# Designing a nanobody against a coelacanth ETS domain

The target is an ETS domain-containing protein from Latimeria chalumnae: SGPIQLWQFLLELLLDRSTQSVISWTGDGWEFKLSDPNEVAKLWGRRKNKPKMNYEKLSRGLRYYYHKNIIHKTGGKRYVYRFVCDVQSLLGKTAEELHAILDVRARDQN

The starting binder is a nanobody: QVQLQESGGGLVQAGGSLRLSCAASGSISRILYMGWYRQAPGKQREFVAISLIRSTKYAGSVKGRFTISRDNAKNTVYLQMNSLEPEDTAVYYCNVFDGNRTYWGQGTQVTVSA

Predicted structure:
């Protein structure tokens, strides 16, 4: 496979319980929140060897995904996005199954 | 393309132990998680254990008796099954997520006699 894409990297973090404080599933399907967008951007920069990576640049990458139907922004909620590609087929798991494995509970996102 | 080969199943008396192995081969650049599921006759496939990047998770029914481990150099996951009970009888399947898709093995039969 080719070099890792941003959406793949975000999914990798979302499967890692140790990063739940900076990025996590909200409990509503494939919706996720960047609770610490600057730290996510630093992690992405380390992965790509781009030490000047920041959230502004990462968010442009996310906006690029909107018309490609990979990730959409959840309107009205800061730093909240949703995978709109077929993650269930990729993971071989429903969102509910993955949430149970990761101890994700449905939460009101305020 | 990734291919999975399970091994280590068999017939064992209650209270005994087995160690299952699942070796991944083919076009593997990385493995994000490897897990074990099982399916007993007449039942739906159920989760047993998973090894994520920095954590593990077990089904309540096997916690304390089963241990999942990985050998990243061999792209192999193991399931050590101790204190086996007849209720553990099932076909055990491994799966692997490589960042793009999930692959499933063919399964290995575990039979625990009273």
């Amino acid at each position: 496979s080719g070099p890792i894409q941003l959406w793949q990297f975000l999914l990798e973090l979302l499967l890692d319980r140790s990063t739940q404080s900076v990025i996590s599933w909200t409990g509503d399907g494939w919706e996720f929140k960047l609770s610490d967008p600057n730290e996510v951007a630093k992690l992405w920069g380390r992965r790509k060897n781009k030490p000047k990576m920041n959230y502004e640049k990462l968010s442009r990458g996310l906006r690029y995904y909107y018309h490609k139907n990979i990730i959409h922004k959840t309107g009205g909620k800061r730093y909240v996005y949703r995978f709109v590609c077929d993650v269930q087929s990729l993971l071989g798991k429903t969102a509910e199954e993955l949430h149970a494995i990761l101890d994700v509970r449905a939460r009101d996102q305020n | 393309q990734v291919q999975l080969q399970e091994s280590g199943g068999g017939l064992v008396q209650a209270g005994g132990s087995l160690r299952l192995s699942c070796a991944a081969s083919g076009s593997i650049s990385r493995i994000l998680y490897m897990g074990w599921y099982r399916q007993a006759p007449g039942k739906q496939r159920e989760f047993v254990a998973i090894s994520l990047i920095r954590s593990t998770k077990y089904a309540g029914s096997v916690k304390g008796r089963f241990t999942i481990s990985r050998d990243n150099a061999k792209n192999t996951v193991y399931l050590q099954m101790n204190s086996l009970e007849p209720e553990d009888t099932a076909v055990y399947y491994c799966n692997v997520f490589d960042g793009n898709r999930t692959y499933w093995g063919q399964g290995t039969q575990v039979t625990v006699s009273a």

The site combines helical target residues, including Q8, E12, L15, L90, L91 and I101, with loop residues such as D16, R17, K93 and D103. Numbering runs sequentially along each chain, without an antibody scheme. All structures here, and all verdicts on binding, are computed rather than measured. Each trial edits the best design so far.

## CDR2 and its surroundings

The binder's I53 rests against the target's D16, so what does I53P do? The edit is predicted to be tolerated, but brings no gain and is not kept. Proline only grazes the target's L15 and D16, and the binder's Y33 loses its hydrogen bond to the target's K93. Isoleucine itself seems dispensable here.

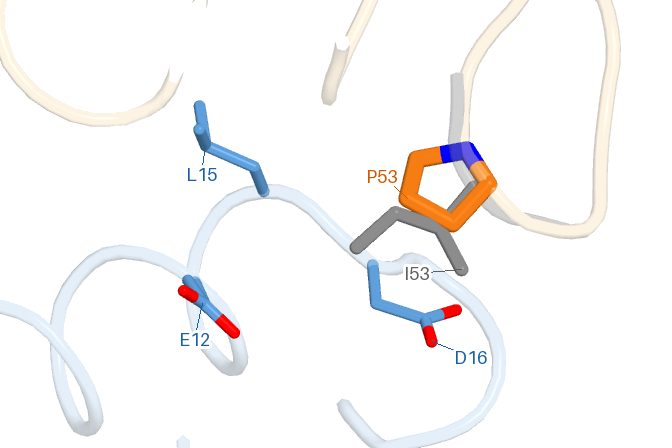
I53P near the target's E12, L15 and D16, with the old side chain gray, the new one orange and target residues blue. Dashes in these pictures mark polar contacts in a single prediction; the text counts only contacts that most of the models share.

The binder's L52 just reaches the target's L15, I101 and L102. How does the larger side chain of L52W fare? Predicted binding is weaker. The variant has no reliable placement on the target, perhaps because the gap is too small for tryptophan.

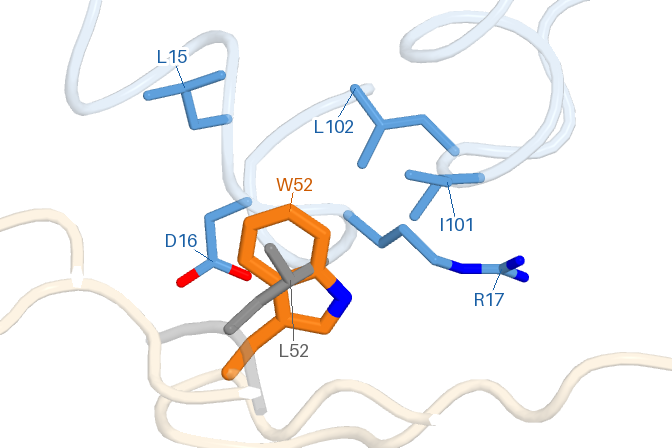
L52W beside the target's L15, D16, R17, I101 and L102.

What follows from R54W, where the binder's arginine forms a salt bridge with the target's D16 and a hydrogen bond to S18? The calculation strongly disfavors it and finds no convincing arrangement of the complex. Tryptophan cannot pair with an acid as arginine does, which is the likely cost.

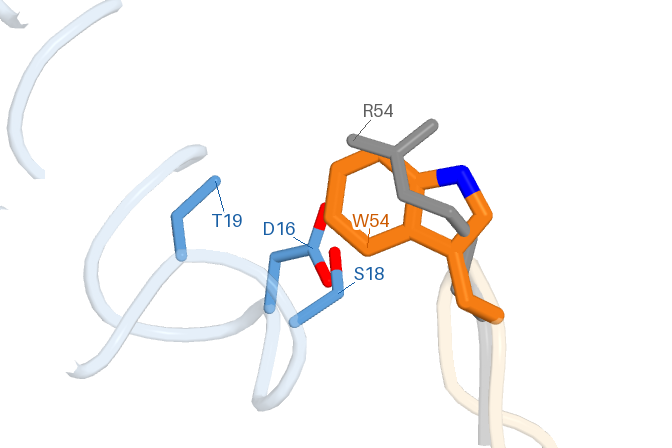
R54W laid onto the earlier pose, with the target's D16, S18 and T19.

The binder's I50 lies against the target's I101. What happens with I50P? It is predicted to be very damaging, and the binding geometry becomes uncertain. Proline may both lose the hydrophobic fit and distort the nanobody's strand.

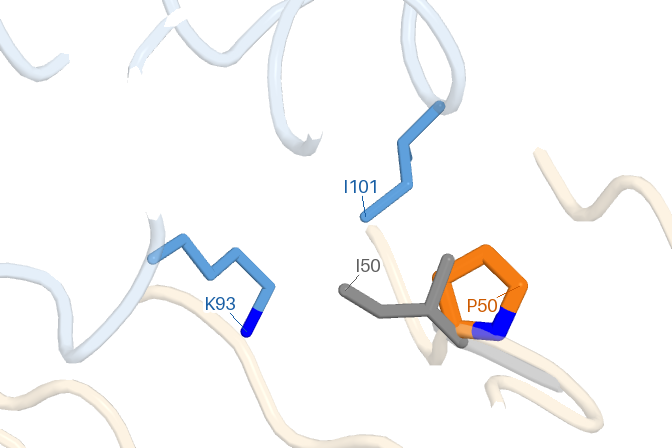
I50P laid onto the earlier pose, with the target's K93 and I101.

## The hydrophobic contacts

The binder's F97, in CDR3, nestles among the target's L11, L15, L90 and L91. How does F97D affect the complex? It is predicted to destabilize it severely, leaving no dependable structure. Placing a carboxylate among leucines probably strips it of water without offering a partner.

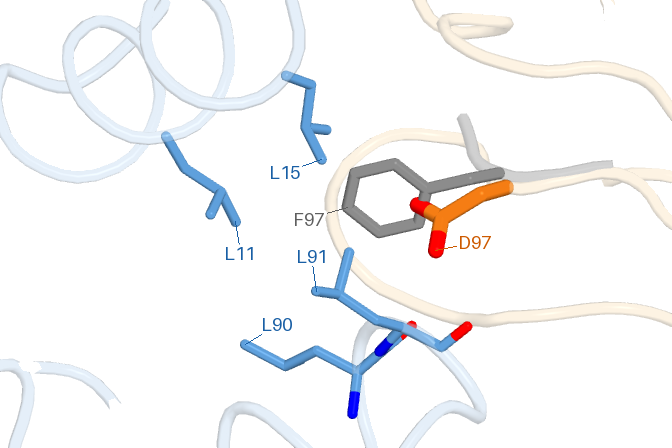
F97D laid onto the earlier pose, with the target's L11, L15, L90 and L91.

Back at the binder's I50 and its contact with the target's I101, what does I50W bring? The edit is predicted to weaken binding. No trustworthy pose emerges, suggesting that hydrophobicity is not enough and the side chain must also fit.

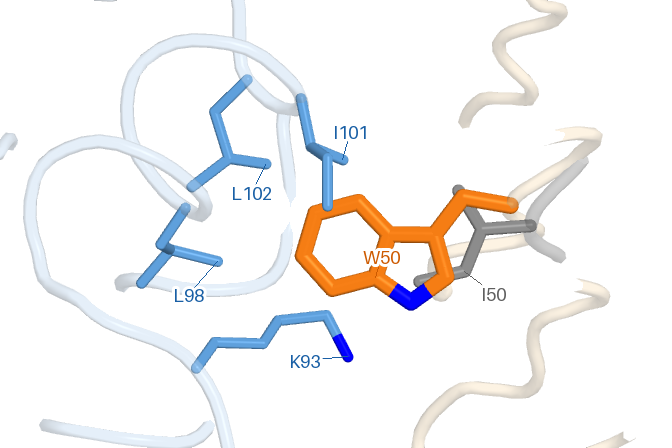
I50W laid onto the earlier pose, with the target's K93, L98, I101 and L102.

## CDR1 and CDR3

The binder's R30 sits close to another positive charge, the target's R47. What is the effect of R30Y? The calculation disfavors it. Tyrosine only brushes the target's E12 and R47, although the binder's G99 gains a backbone hydrogen bond to the target's Q8. Attraction to the nearby E12 may matter more than repulsion from R47.

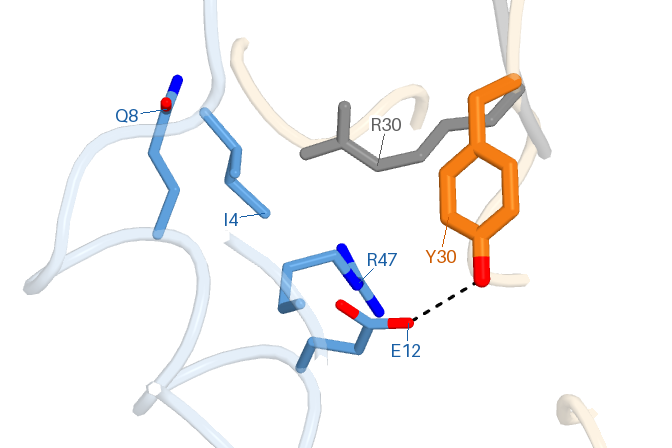
R30Y near the target's I4, Q8, E12 and R47.

The binder's T102 hydrogen-bonds to the backbone of the target's L90 and L91 and leans on L91 and G92. How does T102N compare? Predicted binding is stronger, and the edit is carried forward. Asparagine keeps a backbone bond and close contact with L91, while the binder's N95 gains a hydrogen bond to the target's K93. The benefit may come from this rearranged polar network.

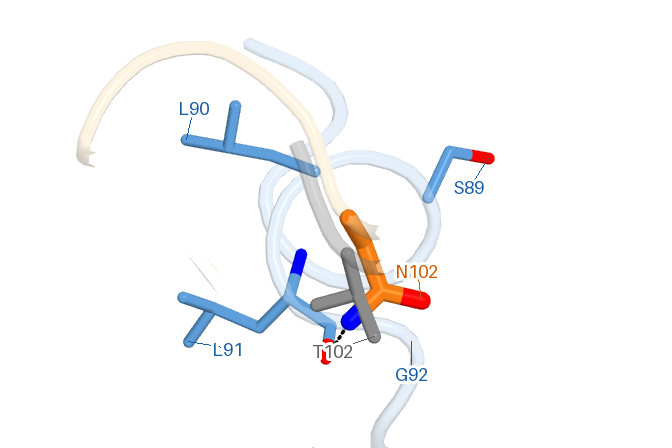
T102N beside the target's S89, L90, L91 and G92.

What does F97Y do to the binder's ring amid the target's L11, L15, L90 and L91? Predicted binding is essentially unchanged, so F97 stays. Tyrosine retains all but L11, and the binder's N102 adds hydrogen bonds to the backbone of the target's S89 and L90. Either aromatic ring appears to serve.

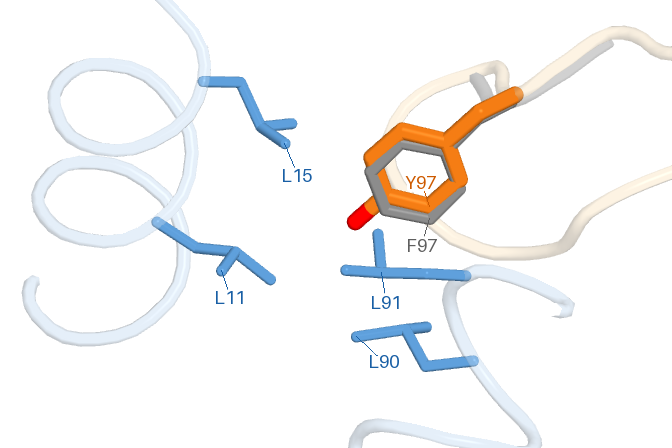
F97Y among the target's L11, L15, L90 and L91.

The binder's Y33 touches the target's L15 and K93, and hydrogen-bonds to K93 and the L91 backbone. What comes of removing its hydroxyl with Y33F? The edit is predicted to be advantageous and joins T102N in the best design so far. Phenylalanine still lies along K93, while the binder's L32 and S55 settle against the target's L15 and R17, respectively. Better packing nearby may outweigh the lost hydrogen bonds.

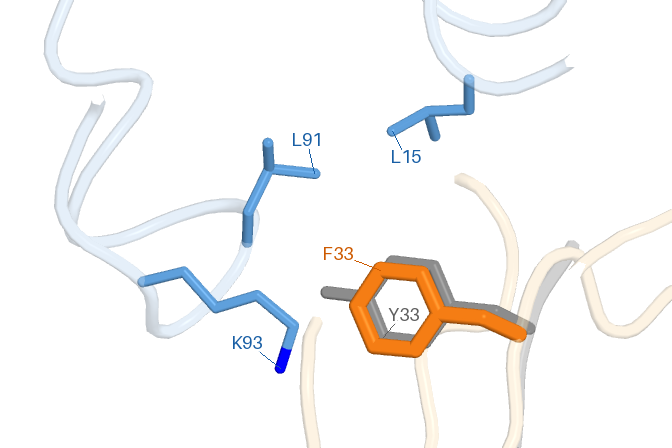
Y33F near the target's L15, L91 and K93.

By now the binder's R30 forms a salt bridge with the target's E12, while still near R47. How does R30F fare? Predicted binding is much weaker. The new ring makes no lasting contact, though the binder's F33 reaches the target's L15. As with tyrosine, losing the positive charge near E12 is the likely explanation.

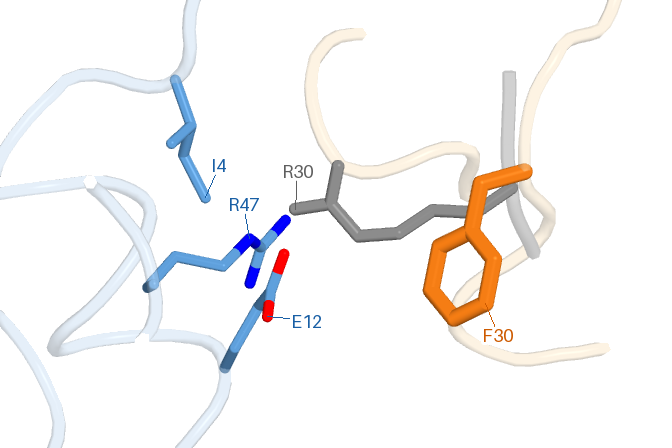
R30F near the target's I4, E12 and R47.

## Around the target's S89 to K93

The binder's N95 hydrogen-bonds to the target's K93. What happens when N95S shortens it? The edit is predicted to weaken binding greatly. Serine hardly meets K93 and is probably too short to keep the bond.

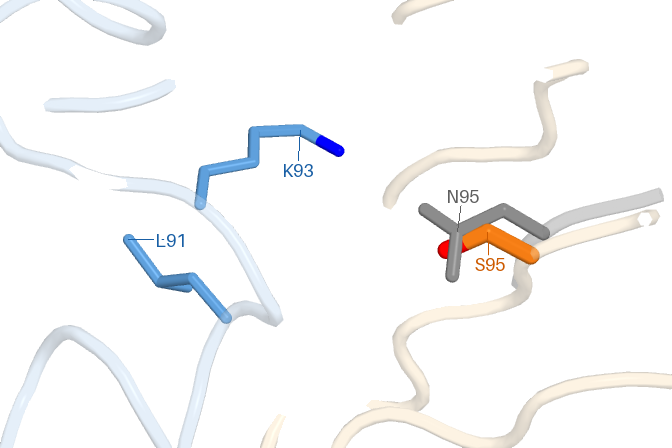
N95S beside the target's L91 and K93.

And what of N95F, which puts a ring in place of the same amide facing the target's K93? This is strongly disfavored by the calculation, with no well-defined pose. Phenylalanine adds bulk but, like serine, presumably fails to supply the asparagine's hydrogen bond.

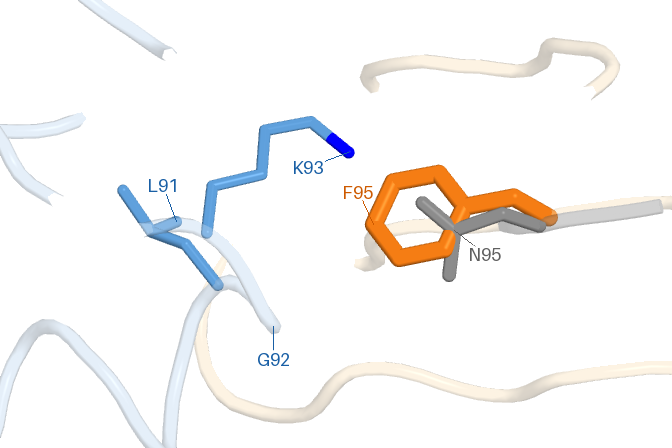
N95F laid onto the earlier pose, with the target's L91, G92 and K93.

The binder's N102 now hydrogen-bonds to the backbone of the target's S89 and L90 and rests on L91 and G92. What does the similarly shaped side chain of N102D do? It is predicted to destabilize the complex greatly, and the binder cannot be placed with confidence. Aspartate lacks the amide's hydrogen-bond donor and may be repelled by backbone carbonyls.

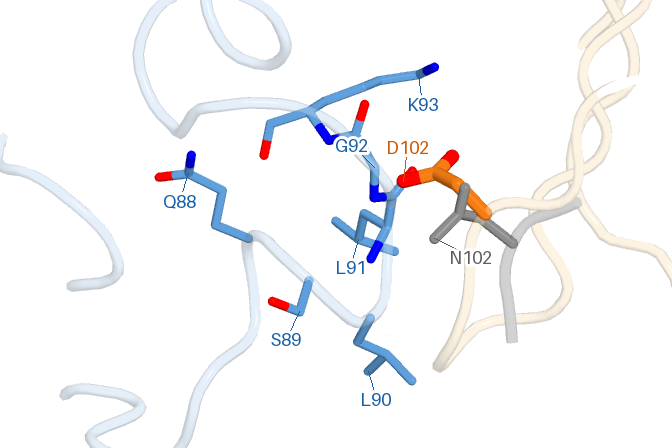
N102D laid onto the earlier pose, with the target's Q88 through K93.

## Returning to CDR2 and CDR3

The binder's I53 at this point only skims the target's E12 and D16. How does I53G play out? It is predicted to be damaging. Glycine lightly touches the target's L15 and the binder's L52 meets the target's L102, but the binder's R54 loses its salt bridge to D16. Since proline was tolerated, glycine may make the loop too flexible to hold R54 in place.

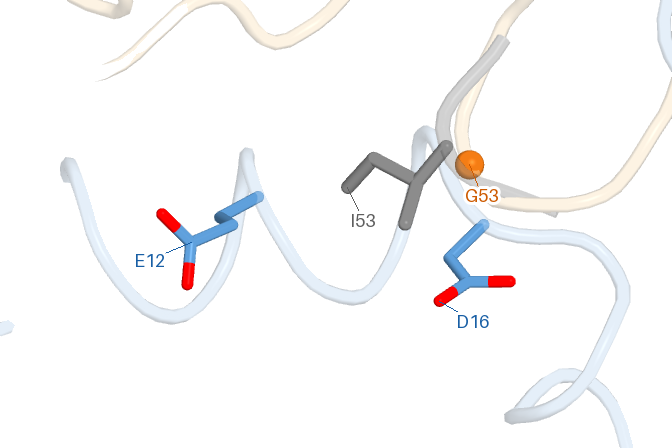
I53G near the target's E12 and D16.

What about I50L, an isomer swap at the binder's contact with the target's I101? Predicted binding is far weaker. Leucine touches both K93 and I101 of the target, and the binder's F33 gains contact with the target's L15, so the contacts do not explain the drop. With proline and tryptophan also disfavored, isoleucine's particular shape may be what counts.

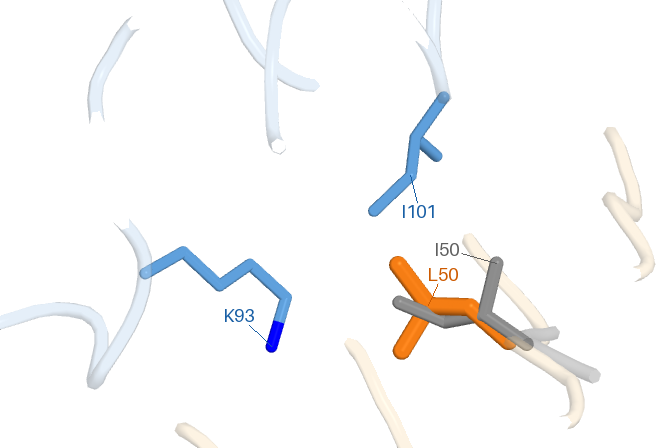
I50L beside the target's K93 and I101.

What does N102G do, removing the binder side chain that lies along the target's S89 to G92? The calculation disfavors it heavily. Only the bond between its main chain and that of the target's L90 remains, and the binder's F33 replaces L32 against the target's L15. Together with aspartate, this suggests that a neutral side chain able to donate hydrogen bonds is needed.

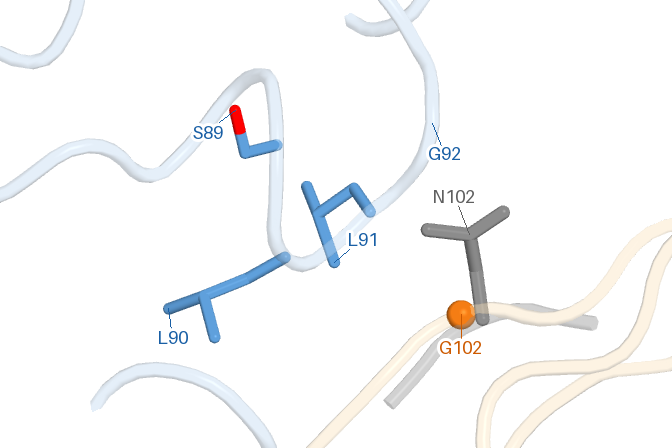
N102G beside the target's S89, L90, L91 and G92.

## What this target wants

The best design overall carries T102N and Y33F: QVQLQESGGGLVQAGGSLRLSCAASGSISRILFMGWYRQAPGKQREFVAISLIRSTKYAGSVKGRFTISRDNAKNTVYLQMNSLEPEDTAVYYCNVFDGNRNYWGQGTQVTVSA

Its predicted binding is much stronger than the starting nanobody's, though the modelled interface is only moderately certain.

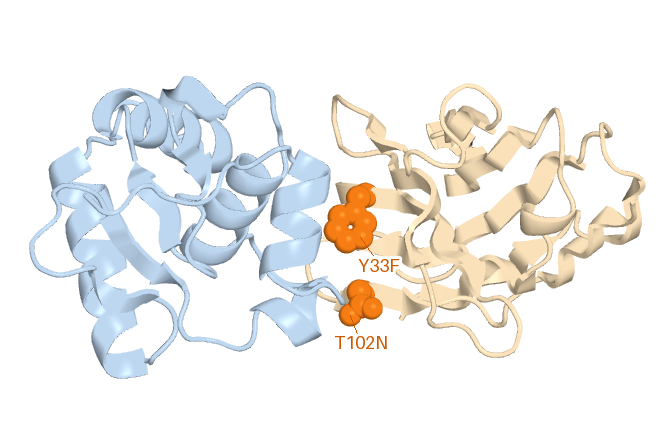
The whole final complex, with the target pale blue, the binder pale orange and the side chains that differ from the start as orange spheres.

The predictions favor an aromatic ring at binder position 97 against the target's leucines, and isoleucine at 50 against the target's I101. They favor arginines at binder positions 30 and 54, paired with the target's E12 and D16. Around the target's K93, they prefer the binder's N95 as a hydrogen-bond partner and phenylalanine over tyrosine at 33. Along the target's S89 to G92 backbone, asparagine is the best residue tried at binder position 102.

The calculations argue against acids at binder positions 97 and 102, tryptophan at 50 or 52, glycine at 53 or 102, and aromatic replacements for the two arginines. Even close substitutes, such as leucine at 50 or serine at 95, are predicted to be costly.